Binder mutations against the restriction alleviation protein Lar

The target is a Lar family restriction alleviation protein from Eubacteriales.

Target sequence: MSTAKELIEAFAKRQHEWHYPCPRCGRDVMDEEPARNAMSRRVNVQVCDDCGTLEAFEDMPGGFQAPLEVWAIMKYPPRWGMPLQLAFVGRDSWSRPVYECGGKYYVDTDPRADRAPSICTKQDNEFDGEPCDPLPPEVEVEFIPCRDTW

Starting minibinder sequence: SLSPQRRRNKKRLAEAIAAGIKEIEAHQNDGDGSWRIPLERLRDRLDRIYEETGDILGPALVAQIEHMLANNYSVEIVIQFLKDAVDELRSN

Modelled complex:
């Protein structure tokens, strides 16, 4: 039911929460300084500088505009869905809480009660593995039975 | 703004398009659509630049060129589009 425009506008509201790829081309080429990126001519969202130039070509006499539906974000949307259900399974050798979801281990690297969780996967999916891939901010988590804190 | 490599890539694209414009203009009045041959050569040149750089501006221009070929745009519109594209690439 959501239109391509609505999905892109929803992304735009959260675009600066993390270093996301360009929503149009999908490449990891967005400038960390927001003012240095382009503003899309199609919808109120930042795109990389090259996509800004591409849109200028589309707006020239004789050009044609690609529909929003072909943007990379339509094929690879951010993960805004059901929370990961992280079931507590114990503390690792460094006393960090470890959780499991779908056979995969996750670790909270900042388990202080007054701090937001910092959830990463475990290297090689080992209980005592080093934290490696952090969750993007759009991935919501649900701790089961509750968040284990220090 | 743009990294030095991206500025070099834009310059390379602008130079290829400018050269392509001259070739198209040389056939502009042949009356049989032969100007499309140098336009197709420009497209191939842009594809090679993309293969070497990974820059999306080449493919973006190729898509516009293919649209113009498929829809029988006049040579005058094609030339003006390419001139405007050079100006855009050089403006930054």
């Amino acid at each position: 039911m959501s239109t391509a425009k609505e999905l892109i506008e929803a992304f735009a509201k959260r675009q600066h929460e993390w270093h996301y790829p360009c929503p149009r081309c999908g490449r990891d080429v967005m400038d960390e300084e927001p003012a240095r990126n382009a503003m899309s001519r199609r919808v109120n969202v930042q795109v990389c500088d090259d996509c800004g130039t591409l849109e200028a070509f589309e707006d020239m006499p004789g050009g044609f505009q690609a529909p929003l539906e072909v943007w990379a974000i339509m094929k690879y949307p951010p993960r805004w869905g059901m929370p990961l259900q992280l079931a507590f399974v114990g503390r690792d050798s460094w006393s960090r809480p470890v959780y499991e979801c779908g056979g995969k281990y996750y670790v909270d690297t900042d388990p202080r009660a007054d701090r937001a969780p910092s959830i990463c996967t475990k290297q090689d999916n080992e209980f005592d593995g080093e934290p490696c891939d952090p969750l993007p901010p759009e991935v919501e988590v649900e701790f089961i039975p509750c968040r284990d804190t220090w | 703004s743009l990294s030095p490599q991206r500025r070099r890539n834009k310059k390379r694209l602008a130079e290829a398009i400018a050269a392509g414009i001259k070739e198209i203009e040389a056939h502009q009045n042949d009356g049989d659509g032969s100007w499309r041959i140098p336009l197709e050569r420009l497209r191939d040149r842009l594809d090679r630049i993309y293969e070497e750089t990974g820059d999306i501006l080449g493919p973006a221009l190729v898509a516009q060129i293919e649209h113009m070929l498929a829809n029988n745009y006049s040579v005058e519109i094609v030339i003006q589009f390419l001139k405007d594209a050079v100006d855009e690439l050089r403006s930054n």

All structures and binding outcomes here are computer predictions, not measurements.

The first candidate makes the mutations L2S and A63D in the starting binder. Their predicted effect on binding is favorable. Binder L2, in the N-terminal loop, only grazes target D49, and binder A63, in helix 3, only grazes target F64. Neither replacement keeps a steady contact, so the contacts do not explain the gain. This candidate becomes the template, the best design so far, on which further mutations are made.

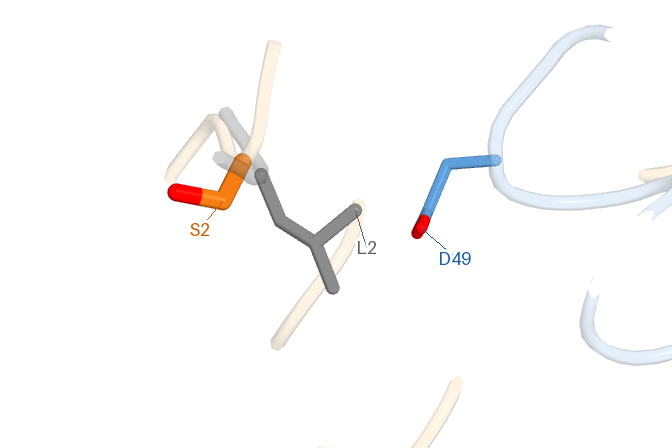
L2S near target D49, with the old side chain in gray, the new one in orange and the target in blue. These views use one predicted model apiece and draw its polar contacts as dashes; the text counts only contacts that most of the models share.

Next come D55W, in the loop before helix 3, and Q64M, within that helix. Against the template, the predicted outcome is a large loss. Binder D55 sits near the like charge of target D50, while binder Q64 rests against target G63 and F64 and hydrogen bonds to the F64 backbone. The mutant cannot be placed reliably on the target. Methionine lacks glutamine's hydrogen-bonding amide, and tryptophan may be too bulky for the loop; either could be responsible. Both are discarded.

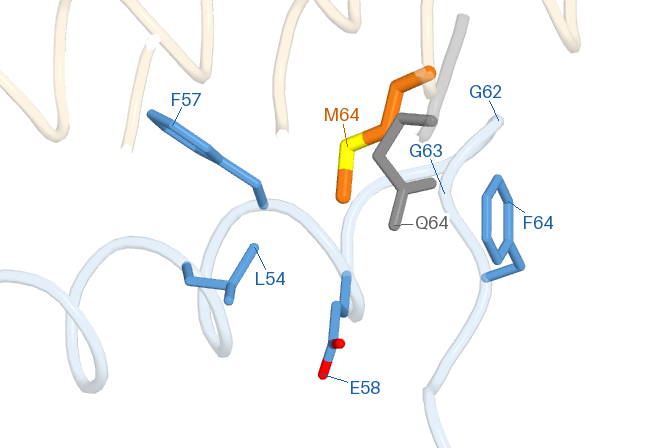
Q64M with target L54, F57, E58, G62, G63 and F64.

In this model, L89Y in helix 4 appears to leave the binder much worse at binding. The leucine lies against target F57, whereas tyrosine yields no dependable complex. A larger, rigid ring with a polar tip probably fits poorly beside that phenylalanine. Leucine stays.

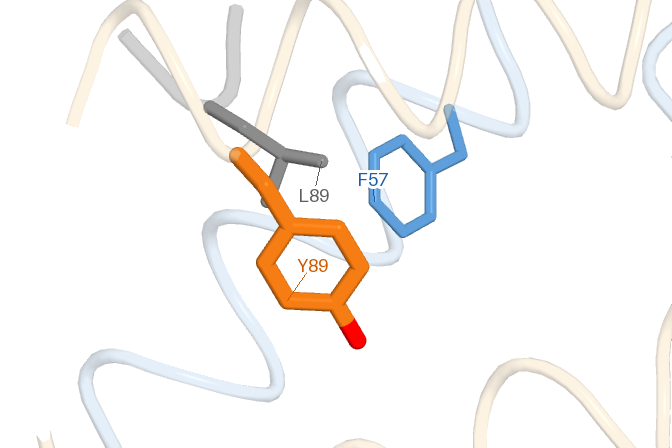
L89Y beside target F57.

The computed effect of D84N, also in helix 4, is neutral. Aspartate and asparagine both rest on target M60. They are close in shape, which suggests that this contact does not need the negative charge. The template keeps D84.

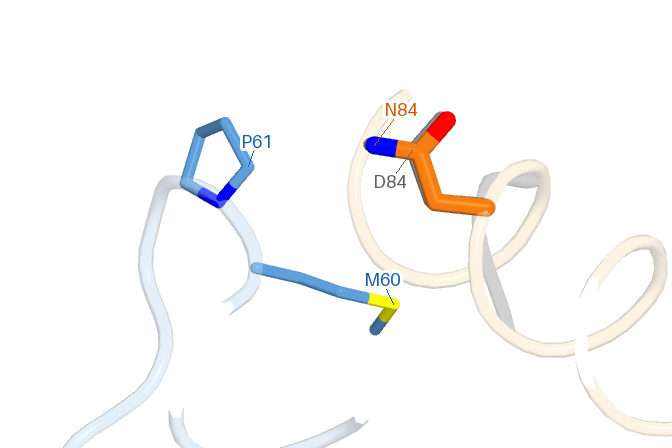
D84N with target M60 and P61.

For L61V in helix 3 with A85R in helix 4, the modelled outcome is a heavy loss. Both original residues touch target F57, and without them the binding arrangement becomes uncertain. Valine is shorter than leucine and less suited to a helix, while arginine puts a long, charged chain where a methyl group sat. Either could spoil the nonpolar fit, and neither is kept.

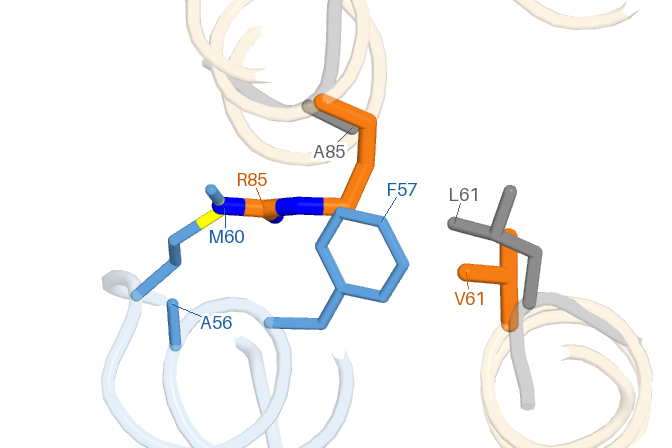
A85R and L61V laid onto the earlier design's pose, with target A56, F57 and M60.

Pairing S1N at the N-terminus with L61P appears to make the binder far worse in the model, which finds no convincing complex. Binder S1 has no lasting target contact, whereas binder L61 meets target F57. Proline would shrink that contact and tends to break helices, making it the likelier cause, although it is not tested alone. The template stands.

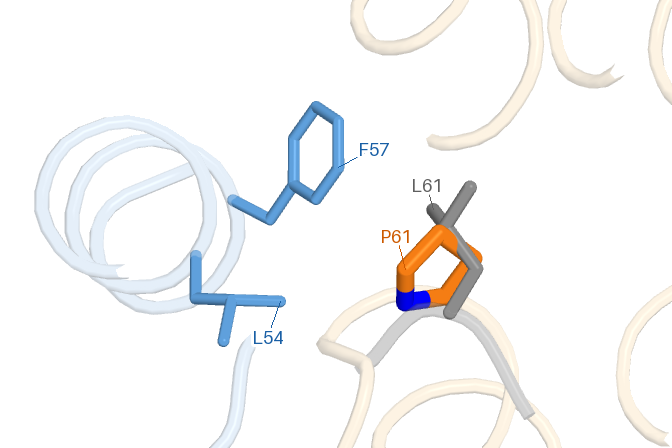
L61P with target L54 and F57.

The predicted effect of L61M with A85L is strongly detrimental. The template's contacts from these positions to target F57 give way to an uncertain placement of the whole binder. Both replacements are hydrophobic, so nonpolar character seems insufficient here, and size and shape probably matter too. The pair is dropped.

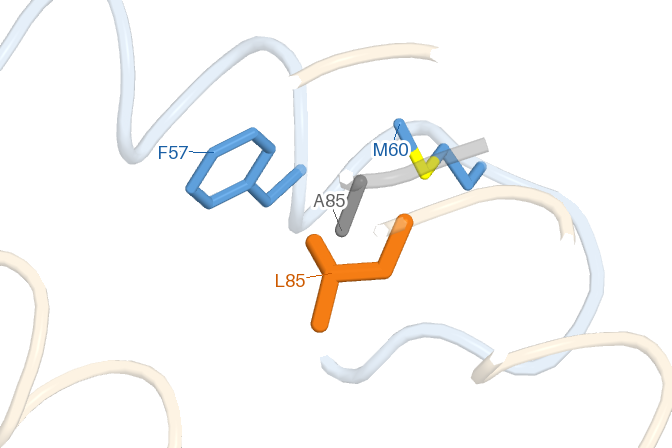
A85L with target F57 and M60.

Another candidate combines H67I in helix 3 with E88D in helix 4. Relative to the template, the computed result is a large loss. Binder H67 leans on target F64, and binder E88 lies along target A56, F57 and M60; the mutant has no trustworthy bound structure. Aspartate keeps the charge but shortens the reach, while isoleucine replaces a flat ring with a branched chain. Either might weaken packing, and both are set aside.

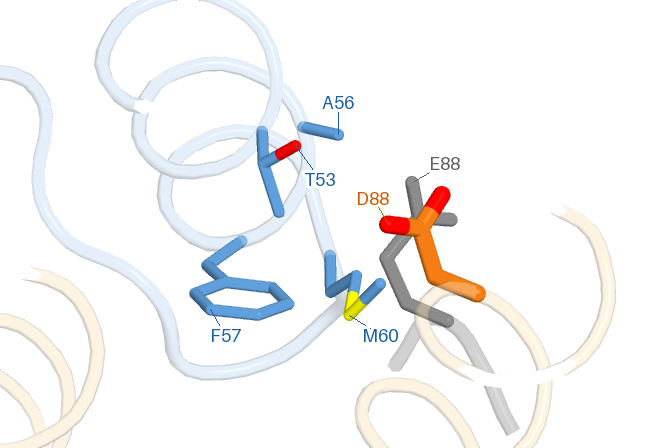
E88D with target T53, A56, F57 and M60.

With I56G, at the start of helix 3, and D84F, the modelled binder appears much worse at binding. Binder I56 nestles against target R27, D50 and C51, and binder D84 against target M60. No reliable docking remains after the change. Glycine removes the isoleucine's packing surface and may loosen the helix, though the bulky phenylalanine could also contribute. Neither carries forward.

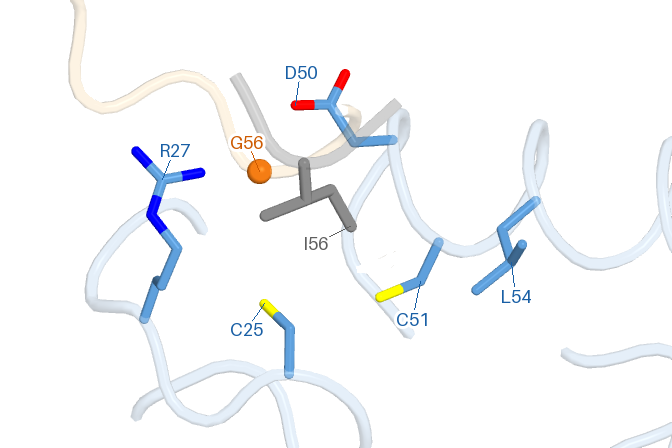
I56G with target C25, R27, D50, C51 and L54.

The effect of D55S on predicted binding is favorable. The binder's aspartate holds a negative charge near target D50, whereas serine hydrogen bonds to that same residue. Elsewhere, binder R6 gains a salt bridge with target D31. The likely lesson is that a small, neutral donor turns repulsion into attraction. Tryptophan also removed this charge, but it is far larger and came with Q64M. D55S joins the template.

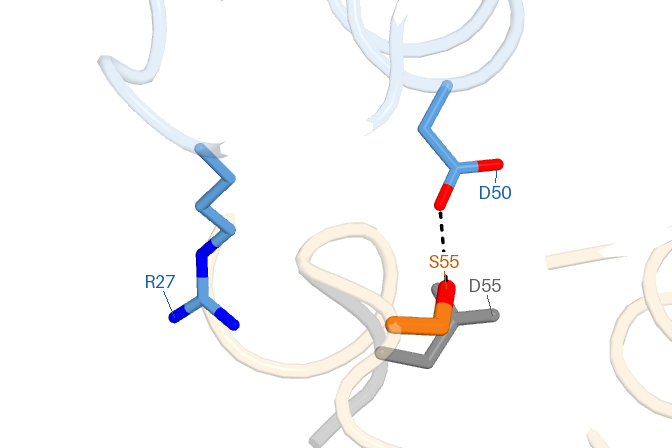
D55S with target R27 and D50.

For D63T, compared with the updated template, the predicted outcome is a wash. Binder D63 at most brushes target F64, and threonine makes no steady contact. Binder R6 also stops packing against target D49, at no evident cost. Position 63 seems peripheral, and the template retains aspartate.

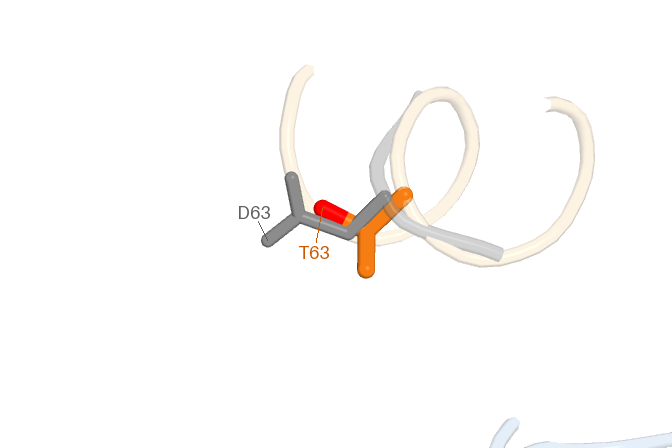
D63T, with no target residue close enough to be drawn.

In this model, I56L with L61F appears to leave the binder far worse at binding. Binder L56 still touches target R27, but trades the isoleucine's packing on target D50 and C51 for contact with target C25 and a backbone hydrogen bond to D50. Binder F61 meets target F57, as leucine did. These contacts do not readily explain so large a loss, though altered side-chain shapes may fit less snugly. Both mutations are rejected.

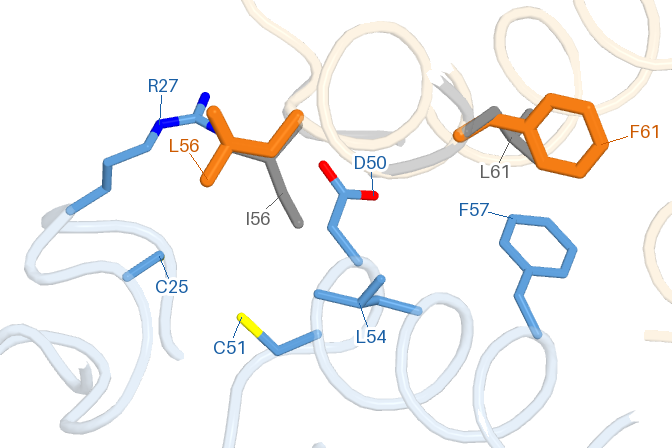
I56L and L61F with target C25, R27, D50, C51, L54 and F57.

The computed effect of G54T, L61Y and A85F together is severely detrimental. In the template, loop residue G54 makes a backbone hydrogen bond to target R27, and binder L61 and A85 contact target F57. The candidate has no well-defined binding position. The added rings may crowd F57, or threonine may strain a loop suited to glycine. The template is unchanged.

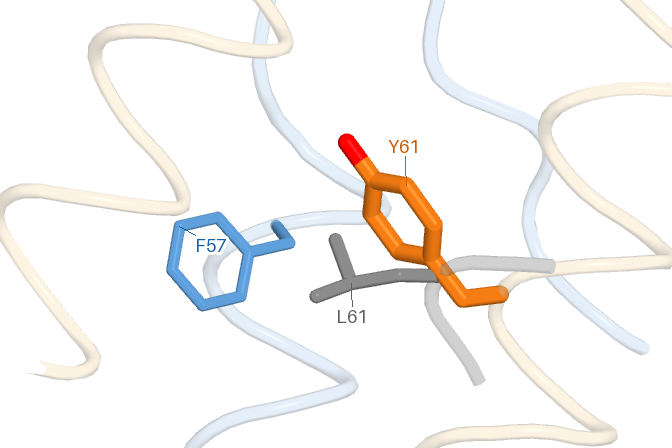
L61Y beside target F57.

The modelled outcome for H67F is essentially a tie with the template. Phenylalanine lies against target F64 just as histidine does, suggesting that either flat ring serves and extra hydrophobicity adds little. Histidine remains.

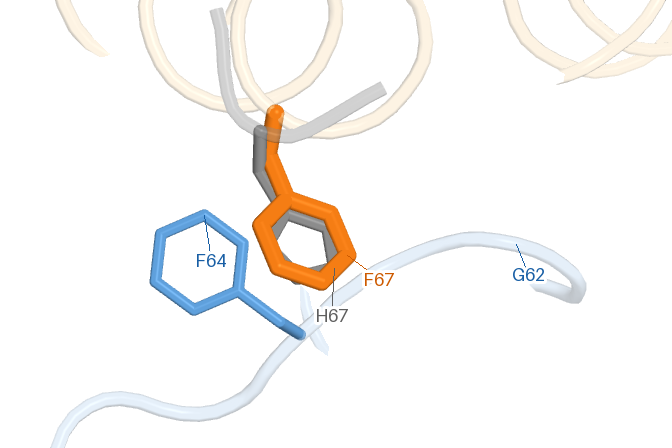
H67F with target G62 and F64.

L57A and Q64H in helix 3, combined with A85D, are predicted to leave the binder much poorer at binding. Binder L57 covers target D50 and T53, binder Q64 touches target F64 and hydrogen bonds to its backbone, and binder A85 abuts target F57. The mutant gives no credible complex. Lost packing, altered hydrogen-bond geometry and a charge against an aromatic ring are all plausible causes that cannot be separated here. None of these mutations is kept.

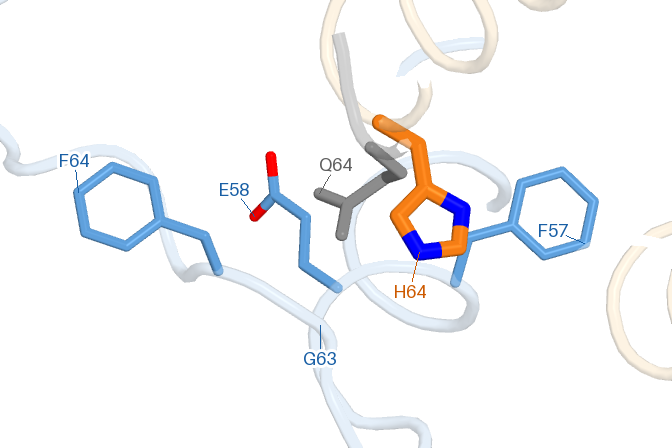
Q64H with target F57, E58, G63 and F64.

The next candidate carries K10R in helix 1, R45E in helix 2 and M68Q in helix 3. Their predicted effect on binding is favorable. Binder R10 preserves the lysine's salt bridge with target D49 and adds packing and a hydrogen bond to target T53, as arginine's broad guanidinium group allows. Binder Q68 hydrogen bonds to the backbone of target G62, which methionine only skims. Binder position 45 has no steady contact before or after.

Elsewhere, binder I56 gains a backbone hydrogen bond to target D50 and binder F81 reaches target G62, while binder R6 loses its salt bridge with target D31. The new hydrogen bonds plausibly help, but no single mutation can take the credit. All three are kept.

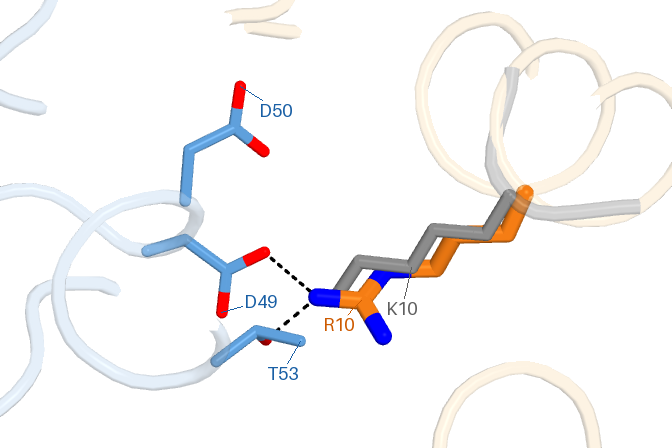
K10R with target D49, D50 and T53.

This candidate is the best design overall, with predicted binding far better than that of the start. It carries L2S, K10R, R45E, D55S, A63D and M68Q.

Final sequence: SSSPQRRRNRKRLAEAIAAGIKEIEAHQNDGDGSWRIPLERLRDELDRIYEETGSILGPALVDQIEHQLANNYSVEIVIQFLKDAVDELRSN

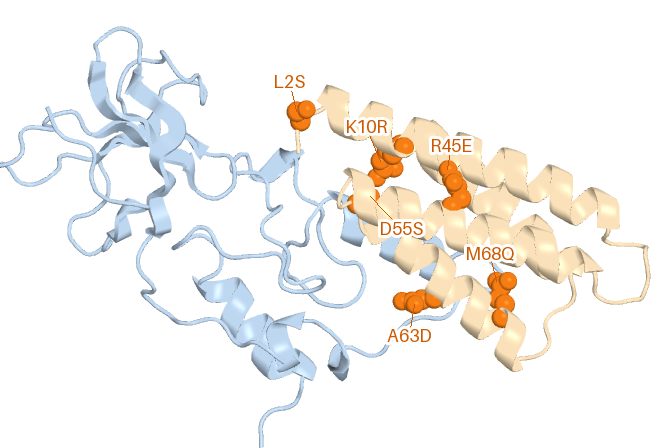
The final complex, with the target in pale blue, the binder in pale orange and side chains that differ from the start as orange spheres.

The predictions favor a binder that fits closely around target F57, using L57, L61, F81, A85, L89 and the long side chain of E88. Leucine is preferred to tyrosine at binder position 89. Leucine at 61 and alanine at 85 look safest, since every candidate altering them fares far worse, although neither is ever changed alone. The same caveat applies to keeping binder I56 against target R27 and D50, and binder Q64 at the backbone of target F64.

Around this core, the predictions favor well-matched polar groups: a small, neutral donor at binder position 55 for target D50 and, on joint evidence, arginine at 10 for target D49 and T53 and glutamine at 68 for the backbone of target G62. Binder position 67 accepts histidine or phenylalanine, and 84 accepts aspartate or asparagine. The predictions argue against a negative charge facing target D50, proline or glycine at the contact positions of helix 3, and added bulk, added charge or shortened side chains around target F57.